The target was a bacterial CBS domain-containing protein.

Target sequence: MKTVRDVLNATGNEIISIAPHATVFEALRLLARKNVGAVLVMEGDRLVGIMSERDYARKVIMRGKSSKDTPVREIMTSQVLVVTPGSSLEDCMALMADKNIRHLPVVKEGEVSGVISIRDVVKALVAEKRRG

Starting antibody Fv, with heavy (H:) and light (L:) chains each numbered sequentially: VH: QVQLVQSGAEVKKPGASVKVSCKGSGYTFTEYFMHWVRQAPGQRLEWIGEIYPDSGNTKYNQKFKGRVTLTVDISASTAYMELSSLRSEDTAVYYCARGKGYIPSSYFDIWGQGTLVTVSS VL: DVVMTQSPLSLPVTPGEPASISCRSSQSLLYSKNINLLNWYLQKPGQSPQLLIYGASNRASGVPDRFSGSGSGTDFTLKISRVEAEDVGVYYCMQSLQLPLTFGQGTKVEIK

A model of the two together, with the target as the first chain:
Amino acid sequence: MKTVRDVLNATGNEIISIAPHATVFEALRLLARKNVGAVLVMEGDRLVGIMSERDYARKVIMRGKSSKDTPVREIMTSQVLVVTPGSSLEDCMALMADKNIRHLPVVKEGEVSGVISIRDVVKALVAEKRRG
Amino acid sequence: QVQLVQSGAEVKKPGASVKVSCKGSGYTFTEYFMHWVRQAPGQRLEWIGEIYPDSGNTKYNQKFKGRVTLTVDISASTAYMELSSLRSEDTAVYYCARGKGYIPSSYFDIWGQGTLVTVSS
Amino acid sequence: DVVMTQSPLSLPVTPGEPASISCRSSQSLLYSKNINLLNWYLQKPGQSPQLLIYGASNRASGVPDRFSGSGSGTDFTLKISRVEAEDVGVYYCMQSLQLPLTFGQGTKVEIK
């Protein structure tokens, strides 16, 4: 059965991150430049949060705030759920569905080693089903 | 060689302040949290607080509320812990420790040698 | 604060025999599936603490494989498969799930 490690090997494991004091505007530019839906919020090797395009829509736009004046720490998800490289894709789907989240950081031996998205997991599961 | 080297032992009177230094070498000082932990005679280890050197951001154990200040001098790769309004129960060995970890806090992979602070009248 | 309770507090050992130390937390230390934020340190006589185990079961660099950690949730164990004379000292567990970080009382391991 495919695991998180298998997905990261296929998609790459670049860590796209930003500091908690950075502005939401800077985070949005990074999301656009890297073509991803979420960024990790980090202080050194410590993962302190995750921020998504959905957070921007709900916590900045709908609240009448400016992305240029709002620090990422103010709107980020700070209780970040994570998985390991050995986690099954089915467990990741279940977790994402249950918690209504689309991105999971991957942690290996105390370090962030990647991020997977619901899109990555779905693609891998669909590909596995077509082979057999 | 990653090292944390602390300043020497101190003897203080009640009501005074103490400032302990911790110099890091062999690694990039700004990439890791620095923690402070103490051990009073015959007692367990007790966490004091943490500082992230790059930002200067701190978090403290509320037990030390208003008495402890953590700072850094990045150019000297040195962290400082200042404890004010000293009491006899503050007599302890004070350690700095380098934090590693991703969420929500750290485990300590490198420790300083410890600094004995004695508070006596 | 999360209360950490170790047992036994004193553990006399014979070299070559196994040893086992228990650590219990007042709250679950499970952060995410298979990630428990429980760490073990050894303080040898006259020395500062040194890391043995992080994340309940991961040995730190340079730690001999006779040391192993296990457990999940609220109950954790450190095992030494064959105690050596250099293993004497005080063993501490520490939770790193929430602030303030808190340690157990320590388990003093000594040769009998």

All structures and binding outcomes described here were computed, not measured.

## Step 1

In H:p.Phe33Met + H:p.Tyr107Thr, the first ring replaced had rested against target Glu43 and Arg46, while the second had grazed Glu109 (target residues carry no prefix). The pair was predicted to be very harmful. No reliable complex emerged, perhaps because flexible methionine substituted poorly for a flat ring.

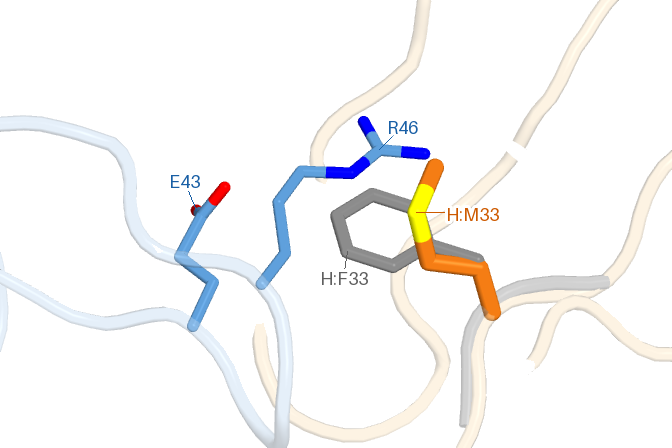
H:p.Phe33Met overlaid on the earlier pose near Glu43 and Arg46, with the old side chain gray, the new orange and target residues blue. In every panel, a dashed line is a polar contact in that particular model; some don't hold up in repeat predictions, and the text doesn't count them.

## Step 2

H:p.Ile103Asp + L:p.Tyr31Lys + L:p.Ser32Arg replaced an isoleucine lying against Leu47 and Val80, and two residues that flanked Val82 and hydrogen-bonded to target backbone. By the model, binding became far less likely. The antibody could not be placed confidently; three charges probably suited this hydrophobic patch badly.

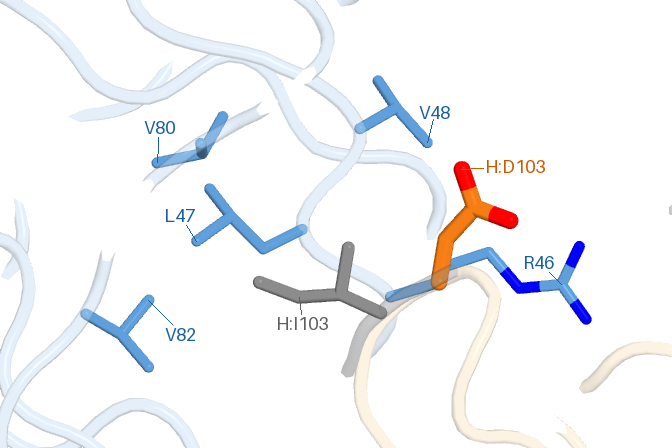
H:p.Ile103Asp overlaid on the earlier pose, near Leu47, Val80 and Val82.

## Step 3

H:p.Gly101Phe + H:p.Pro104Ala + H:p.Ser105Val altered three CDR-H3 residues that brushed Arg46, the glycine also skimming Asp45 and Gly110. The changes were predicted to do severe harm, and left no dependable pose. Such light contacts explained little, so loop shape or crowding may have mattered.

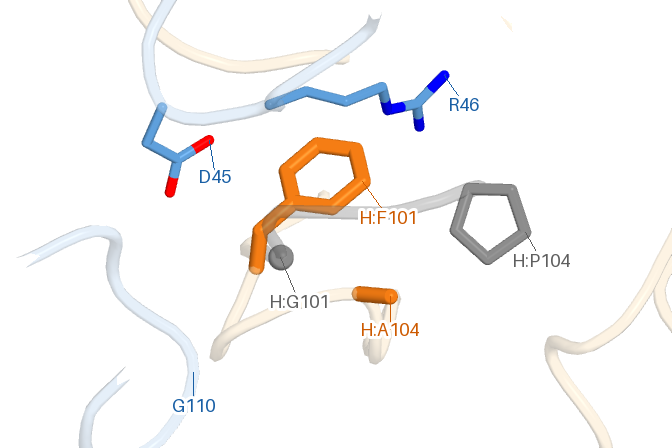
H:p.Gly101Phe + H:p.Pro104Ala overlaid on the earlier pose, near Asp45, Arg46 and Gly110.

## Step 4

H:p.Phe33Arg + H:p.Tyr102Arg + L:p.Tyr31Gln exchanged rings that had covered, respectively, Glu43 and Arg46, Val107 and Gly110, and Val82. The model rated this variant much less likely to bind. Its position was unresolved, plausibly because flexible polar side chains could not reproduce the aromatic packing.

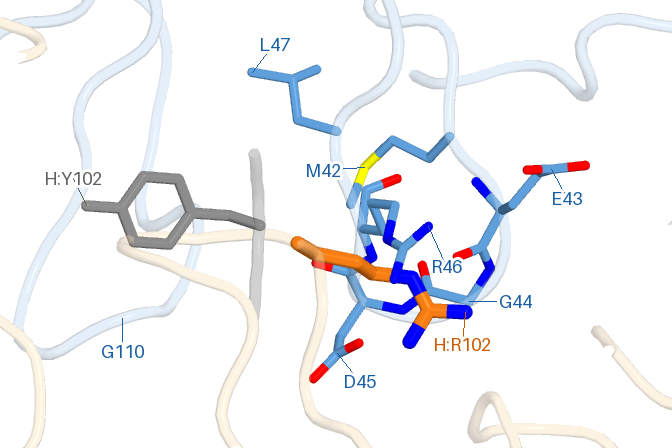
H:p.Tyr102Arg overlaid on the earlier pose, near Asp45, Arg46, Leu47 and Gly110.

## Step 5

Before H:p.Tyr102Phe + L:p.Leu99Phe, the tyrosine lay against Val107 and Gly110, and the leucine had no steady target partner. The pair was predicted to be very helpful and became the running best. H:Phe102 kept the packing and added a backbone hydrogen bond with Leu47, while L:Phe99 just reached Arg46. Shedding a hydroxyl in nonpolar surroundings may have helped, as may firmer loop support from the new ring.

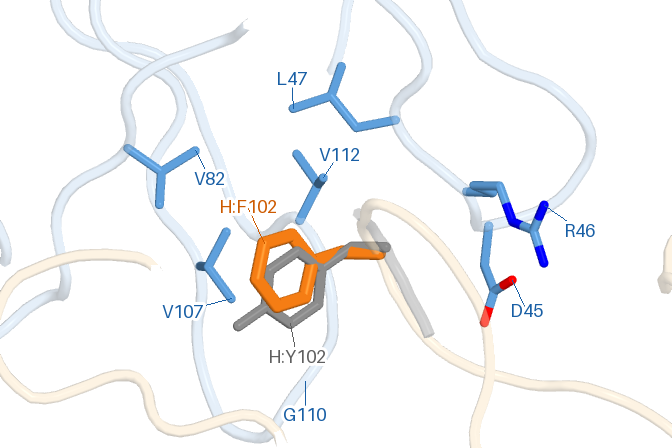
H:p.Tyr102Phe among Leu47, Val107 and Gly110.

## Step 6

L:p.Tyr31Glu + L:p.Ser32Leu changed the CDR-L1 residues bonded to the backbones of Val80 and Val82. Binding was far less likely, by the model, and no convincing pose remained. Trading the ring on Val82 for a carboxylate was a plausible cause.

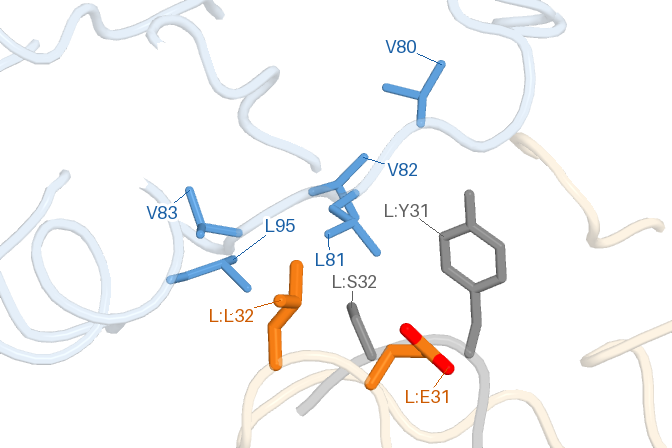
L:p.Tyr31Glu + L:p.Ser32Leu beside Val80, Leu81 and Val82.

## Step 7

H:p.Tyr52His + H:p.Gly101Tyr replaced a tyrosine that covered Glu43 and Gly44, bonding to the latter's backbone, and a glycine whose backbone bonded to Asp45. This was predicted to be highly harmful. The complex was uncertain, possibly because a ring could not fit where glycine approached the target.

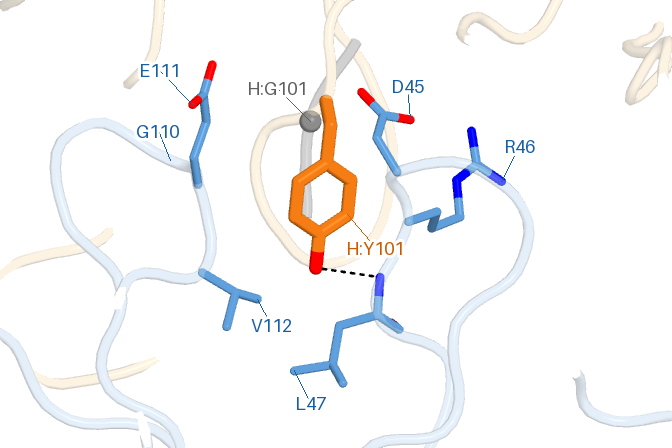
H:p.Gly101Tyr near Asp45, Arg46 and Gly110.

## Step 8

H:p.Tyr32His + H:p.Tyr52Phe involved one tyrosine without lasting target contact and the one on Glu43 and Gly44. The model judged the variant more likely to bind, making it the running best. H:His32 made no steady contact either, and H:Phe52 retained the packing without the hydrogen bond. The ring apparently mattered more than its hydroxyl, though the contacts did not explain the gain.

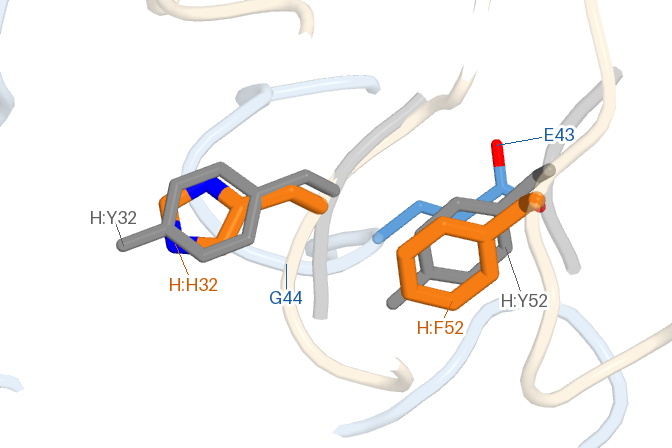
H:p.Tyr32His + H:p.Tyr52Phe with Glu43 and Gly44.

## Step 9

H:p.Gly101Arg + H:p.Phe102Ile + H:p.Ser106Asp altered residues hydrogen-bonded to Asp45, Leu47 and Arg46, respectively, the first two through backbone. Together they were predicted to be very harmful, with no trustworthy pose. Although the new charges looked complementary to Asp45 and Arg46, the loop may have lacked room for them.

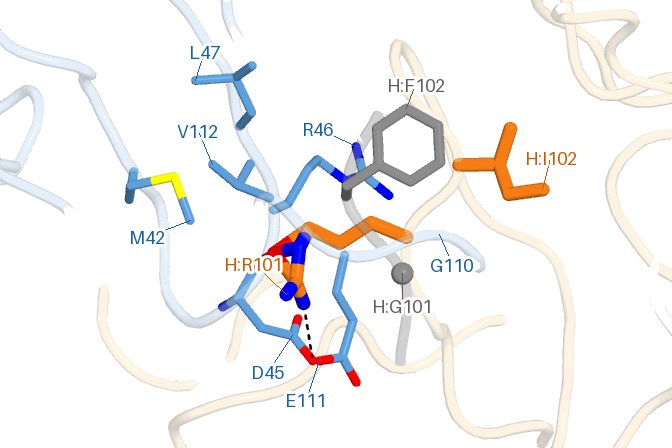
H:p.Gly101Arg + H:p.Phe102Ile near Asp45, Arg46, Leu47 and Glu111.

## Step 10

With H:p.Ser105Tyr + L:p.Ser32Ile, larger residues replaced one serine whose backbone bonded to Arg46 and another that grazed Val82. The modelled likelihood of binding fell sharply. No settled arrangement was found, and added bulk at either site could have displaced a loop.

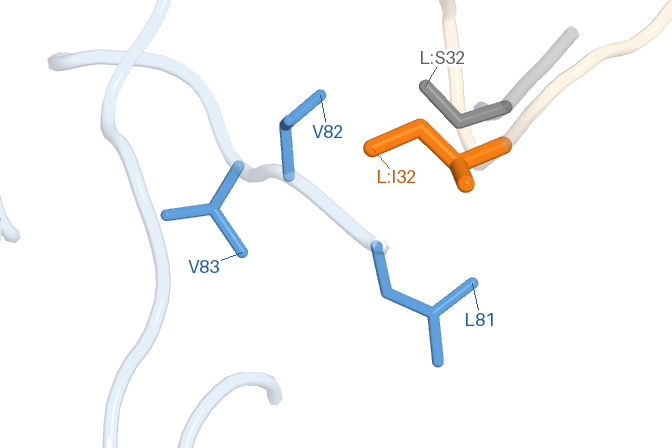
L:p.Ser32Ile beside Leu81, Val82 and Val83.

## Step 11

H:p.Phe52Ser + H:p.Ser105Arg changed the ring over Glu43 and Gly44 and the serine bonded to Arg46. The prediction was strongly harmful, and the pose unreliable. Serine presumably left the ring's space unfilled, while the new arginine may have repelled Arg46.

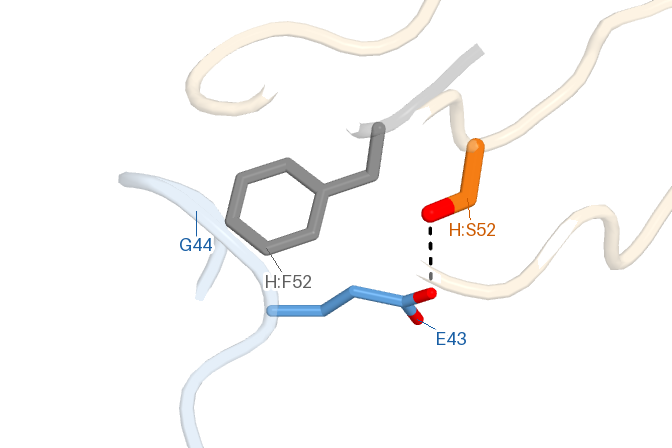
H:p.Phe52Ser facing Glu43 and Gly44.

## Step 12

H:p.Phe52Tyr + H:p.Phe102Tyr returned hydroxyls to the ring on Glu43 and Gly44 and the ring on Val107 and Gly110. By the model, this variant was less likely to bind. Both rings kept their contacts and the Gly44 hydrogen bond reappeared, but H:Ser105 lost its bond to Arg46. Desolvating the hydroxyls may have cost more than it returned.

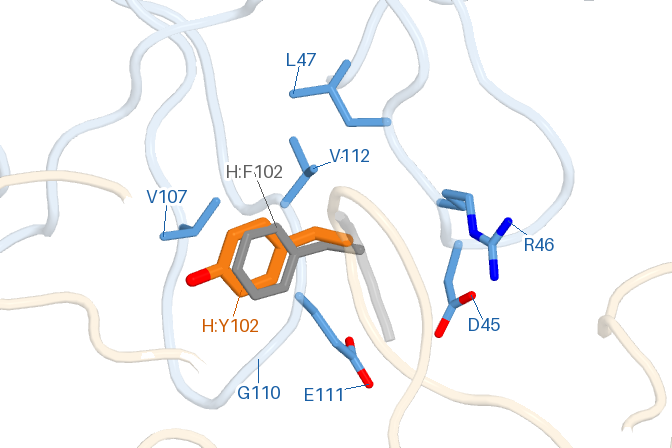
H:p.Phe102Tyr among Leu47, Val107 and Gly110.

## Step 13

H:p.Phe33Tyr + H:p.Ile103Val + H:p.Ser105Phe altered the ring against Glu43 and Arg46, the isoleucine on Leu47 and the serine bonded to Arg46. The combination was predicted to be very harmful. H:Tyr33 bonded to Glu43, H:Val103 met Arg46 and Val48, and H:Phe105 made only glancing contacts. The backbone bond with Leu47 moved from H:Phe102 to H:Val103, and H:Gly101 released Asp45, suggesting that CDR-H3 had slipped out of register despite gaining contacts elsewhere.

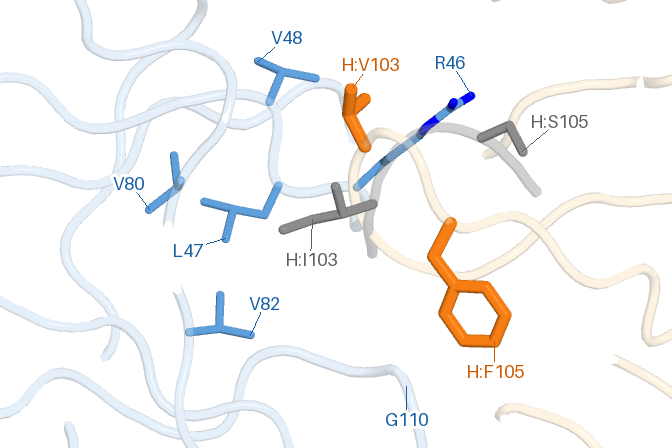
H:p.Ile103Val + H:p.Ser105Phe near Arg46, Leu47, Val48 and Gly110.

## Step 14

L:p.Ser32Val + L:p.Phe99Gln replaced residues lightly touching Val82 and Arg46, respectively. The model found binding less likely. L:Val32 settled against Val82 and L:Gln99 still brushed Arg46, but the bond between H:Ser105 and Arg46 disappeared. The phenylalanine may have supported CDR-H3, although neither change was tested alone.

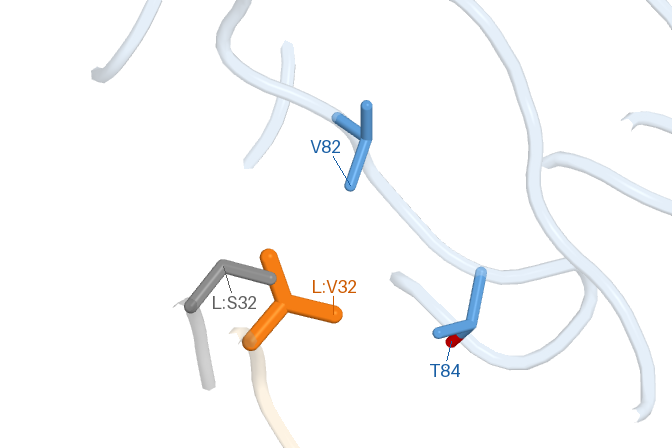
L:p.Ser32Val beside Val82 and Thr84.

## Step 15

H:p.Phe52Lys + H:p.Ile103Trp exchanged the ring on Glu43 and Gly44 and the isoleucine against Leu47. Binding became much less likely, by the model, which offered no credible pose. Lysine probably lacked the needed flat surface, and tryptophan may have been too large.

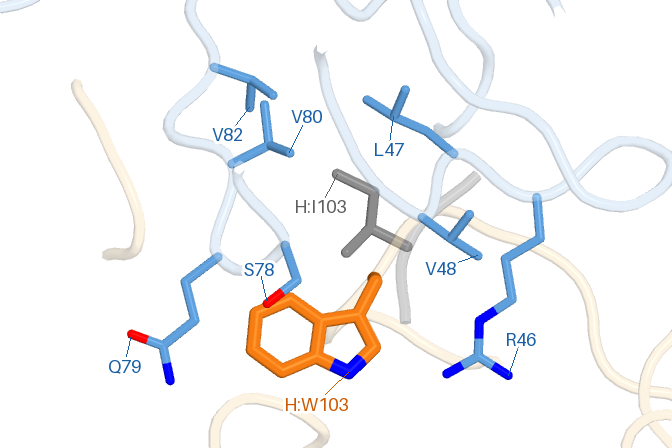
H:p.Ile103Trp near Leu47, Val48 and Val80.

## Step 16

Before H:p.Ser55Pro + H:p.Phe102Ala + L:p.Tyr54Phe, the serine grazed Glu43, the phenylalanine covered Val107 and Gly110 while bonding to Leu47, and the framework tyrosine leaned on Glu109 and bonded to its backbone. The set was predicted to be helpful and became the running best.

H:Ala102 formed backbone hydrogen bonds with both Leu47 and Gly110 and touched Glu111, while H:Pro55 skimmed His21. L:Phe54 stayed against Glu109 without the hydrogen bond, joined by L:Asn58, and H:Ser105 lost its bond to Arg46. Alanine may have allowed a closer backbone approach, but its contribution was not isolated.

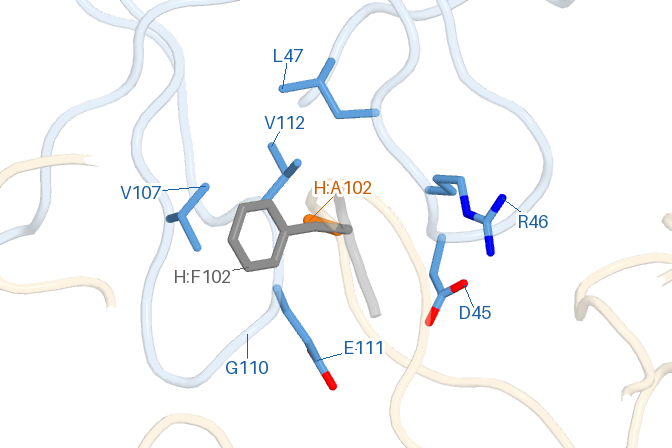
H:p.Phe102Ala among Leu47, Val107, Gly110 and Glu111.

## Step 17

H:p.Gly101Thr + H:p.Ser106Gln + L:p.Phe54Tyr changed the hydrogen-bond partners of Asp45 and Arg46 and the ring on Glu109. The predicted effect was severely harmful, leaving the pose undetermined. Since earlier designs had accommodated L:Tyr54, enlarging the CDR-H3 residues was the likelier cause.

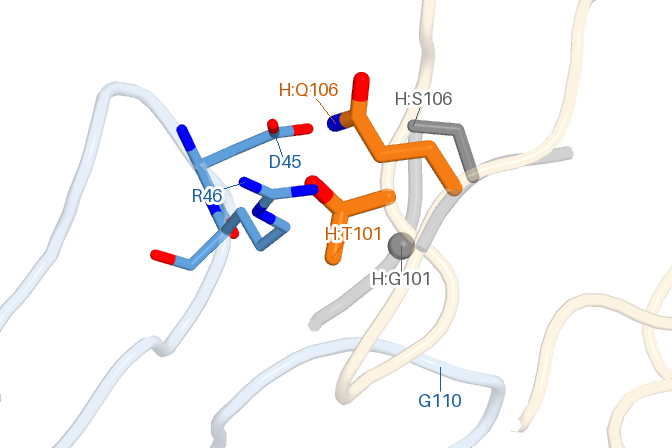
H:p.Gly101Thr + H:p.Ser106Gln near Asp45, Arg46 and Gly110.

## What the predictions favored

The best design combined the changes of steps 5, 8 and 16. By the model, it had a confident interface and was far more likely to bind than the start.

Final sequence: VH: QVQLVQSGAEVKKPGASVKVSCKGSGYTFTEHFMHWVRQAPGQRLEWIGEIFPDPGNTKYNQKFKGRVTLTVDISASTAYMELSSLRSEDTAVYYCARGKGAIPSSYFDIWGQGTLVTVSS VL: DVVMTQSPLSLPVTPGEPASISCRSSQSLLYSKNINLLNWYLQKPGQSPQLLIFGASNRASGVPDRFSGSGSGTDFTLKISRVEAEDVGVYYCMQSLQFPLTFGQGTKVEIK

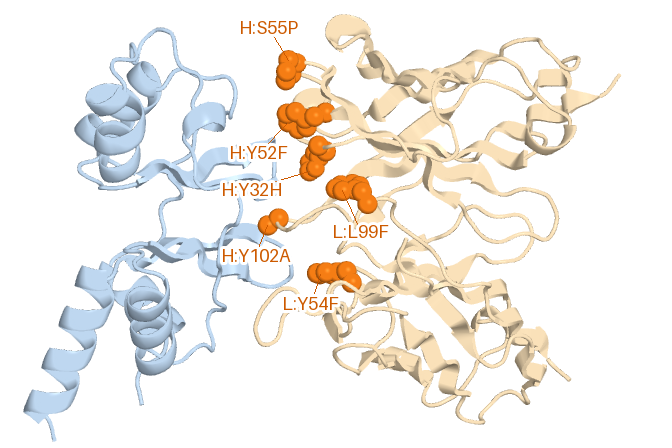
The final complex, with the target pale blue, the binder pale orange and side chains differing from the start as orange spheres.

The predictions favored a CDR-H3 that met the target through its backbone, with H:Gly101 on Asp45 and H:Ala102 bonded to Leu47 and Gly110, although rings also fitted at H:102. Beside them, medium-sized, nonpolar H:Ile103 covered Leu47 and small, polar H:Ser106 bonded to Arg46. Aromatic rings were favored at H:33 and H:52 around Glu43, at L:31 on Val82 and at L:54 on Glu109. Salt bridges from H:Glu50 to Arg46, H:Lys100 to Glu111 and L:Lys33 to Asp91 persisted but were never varied.

The predictions disfavored replacing H:Gly101, enlarging H:Ser105 or H:Ser106, losing the six-membered rings at H:33, H:52 or L:31, and placing charges against Leu47, Val80 and Val82. Because every step combined changes, these remained inferences about individual positions.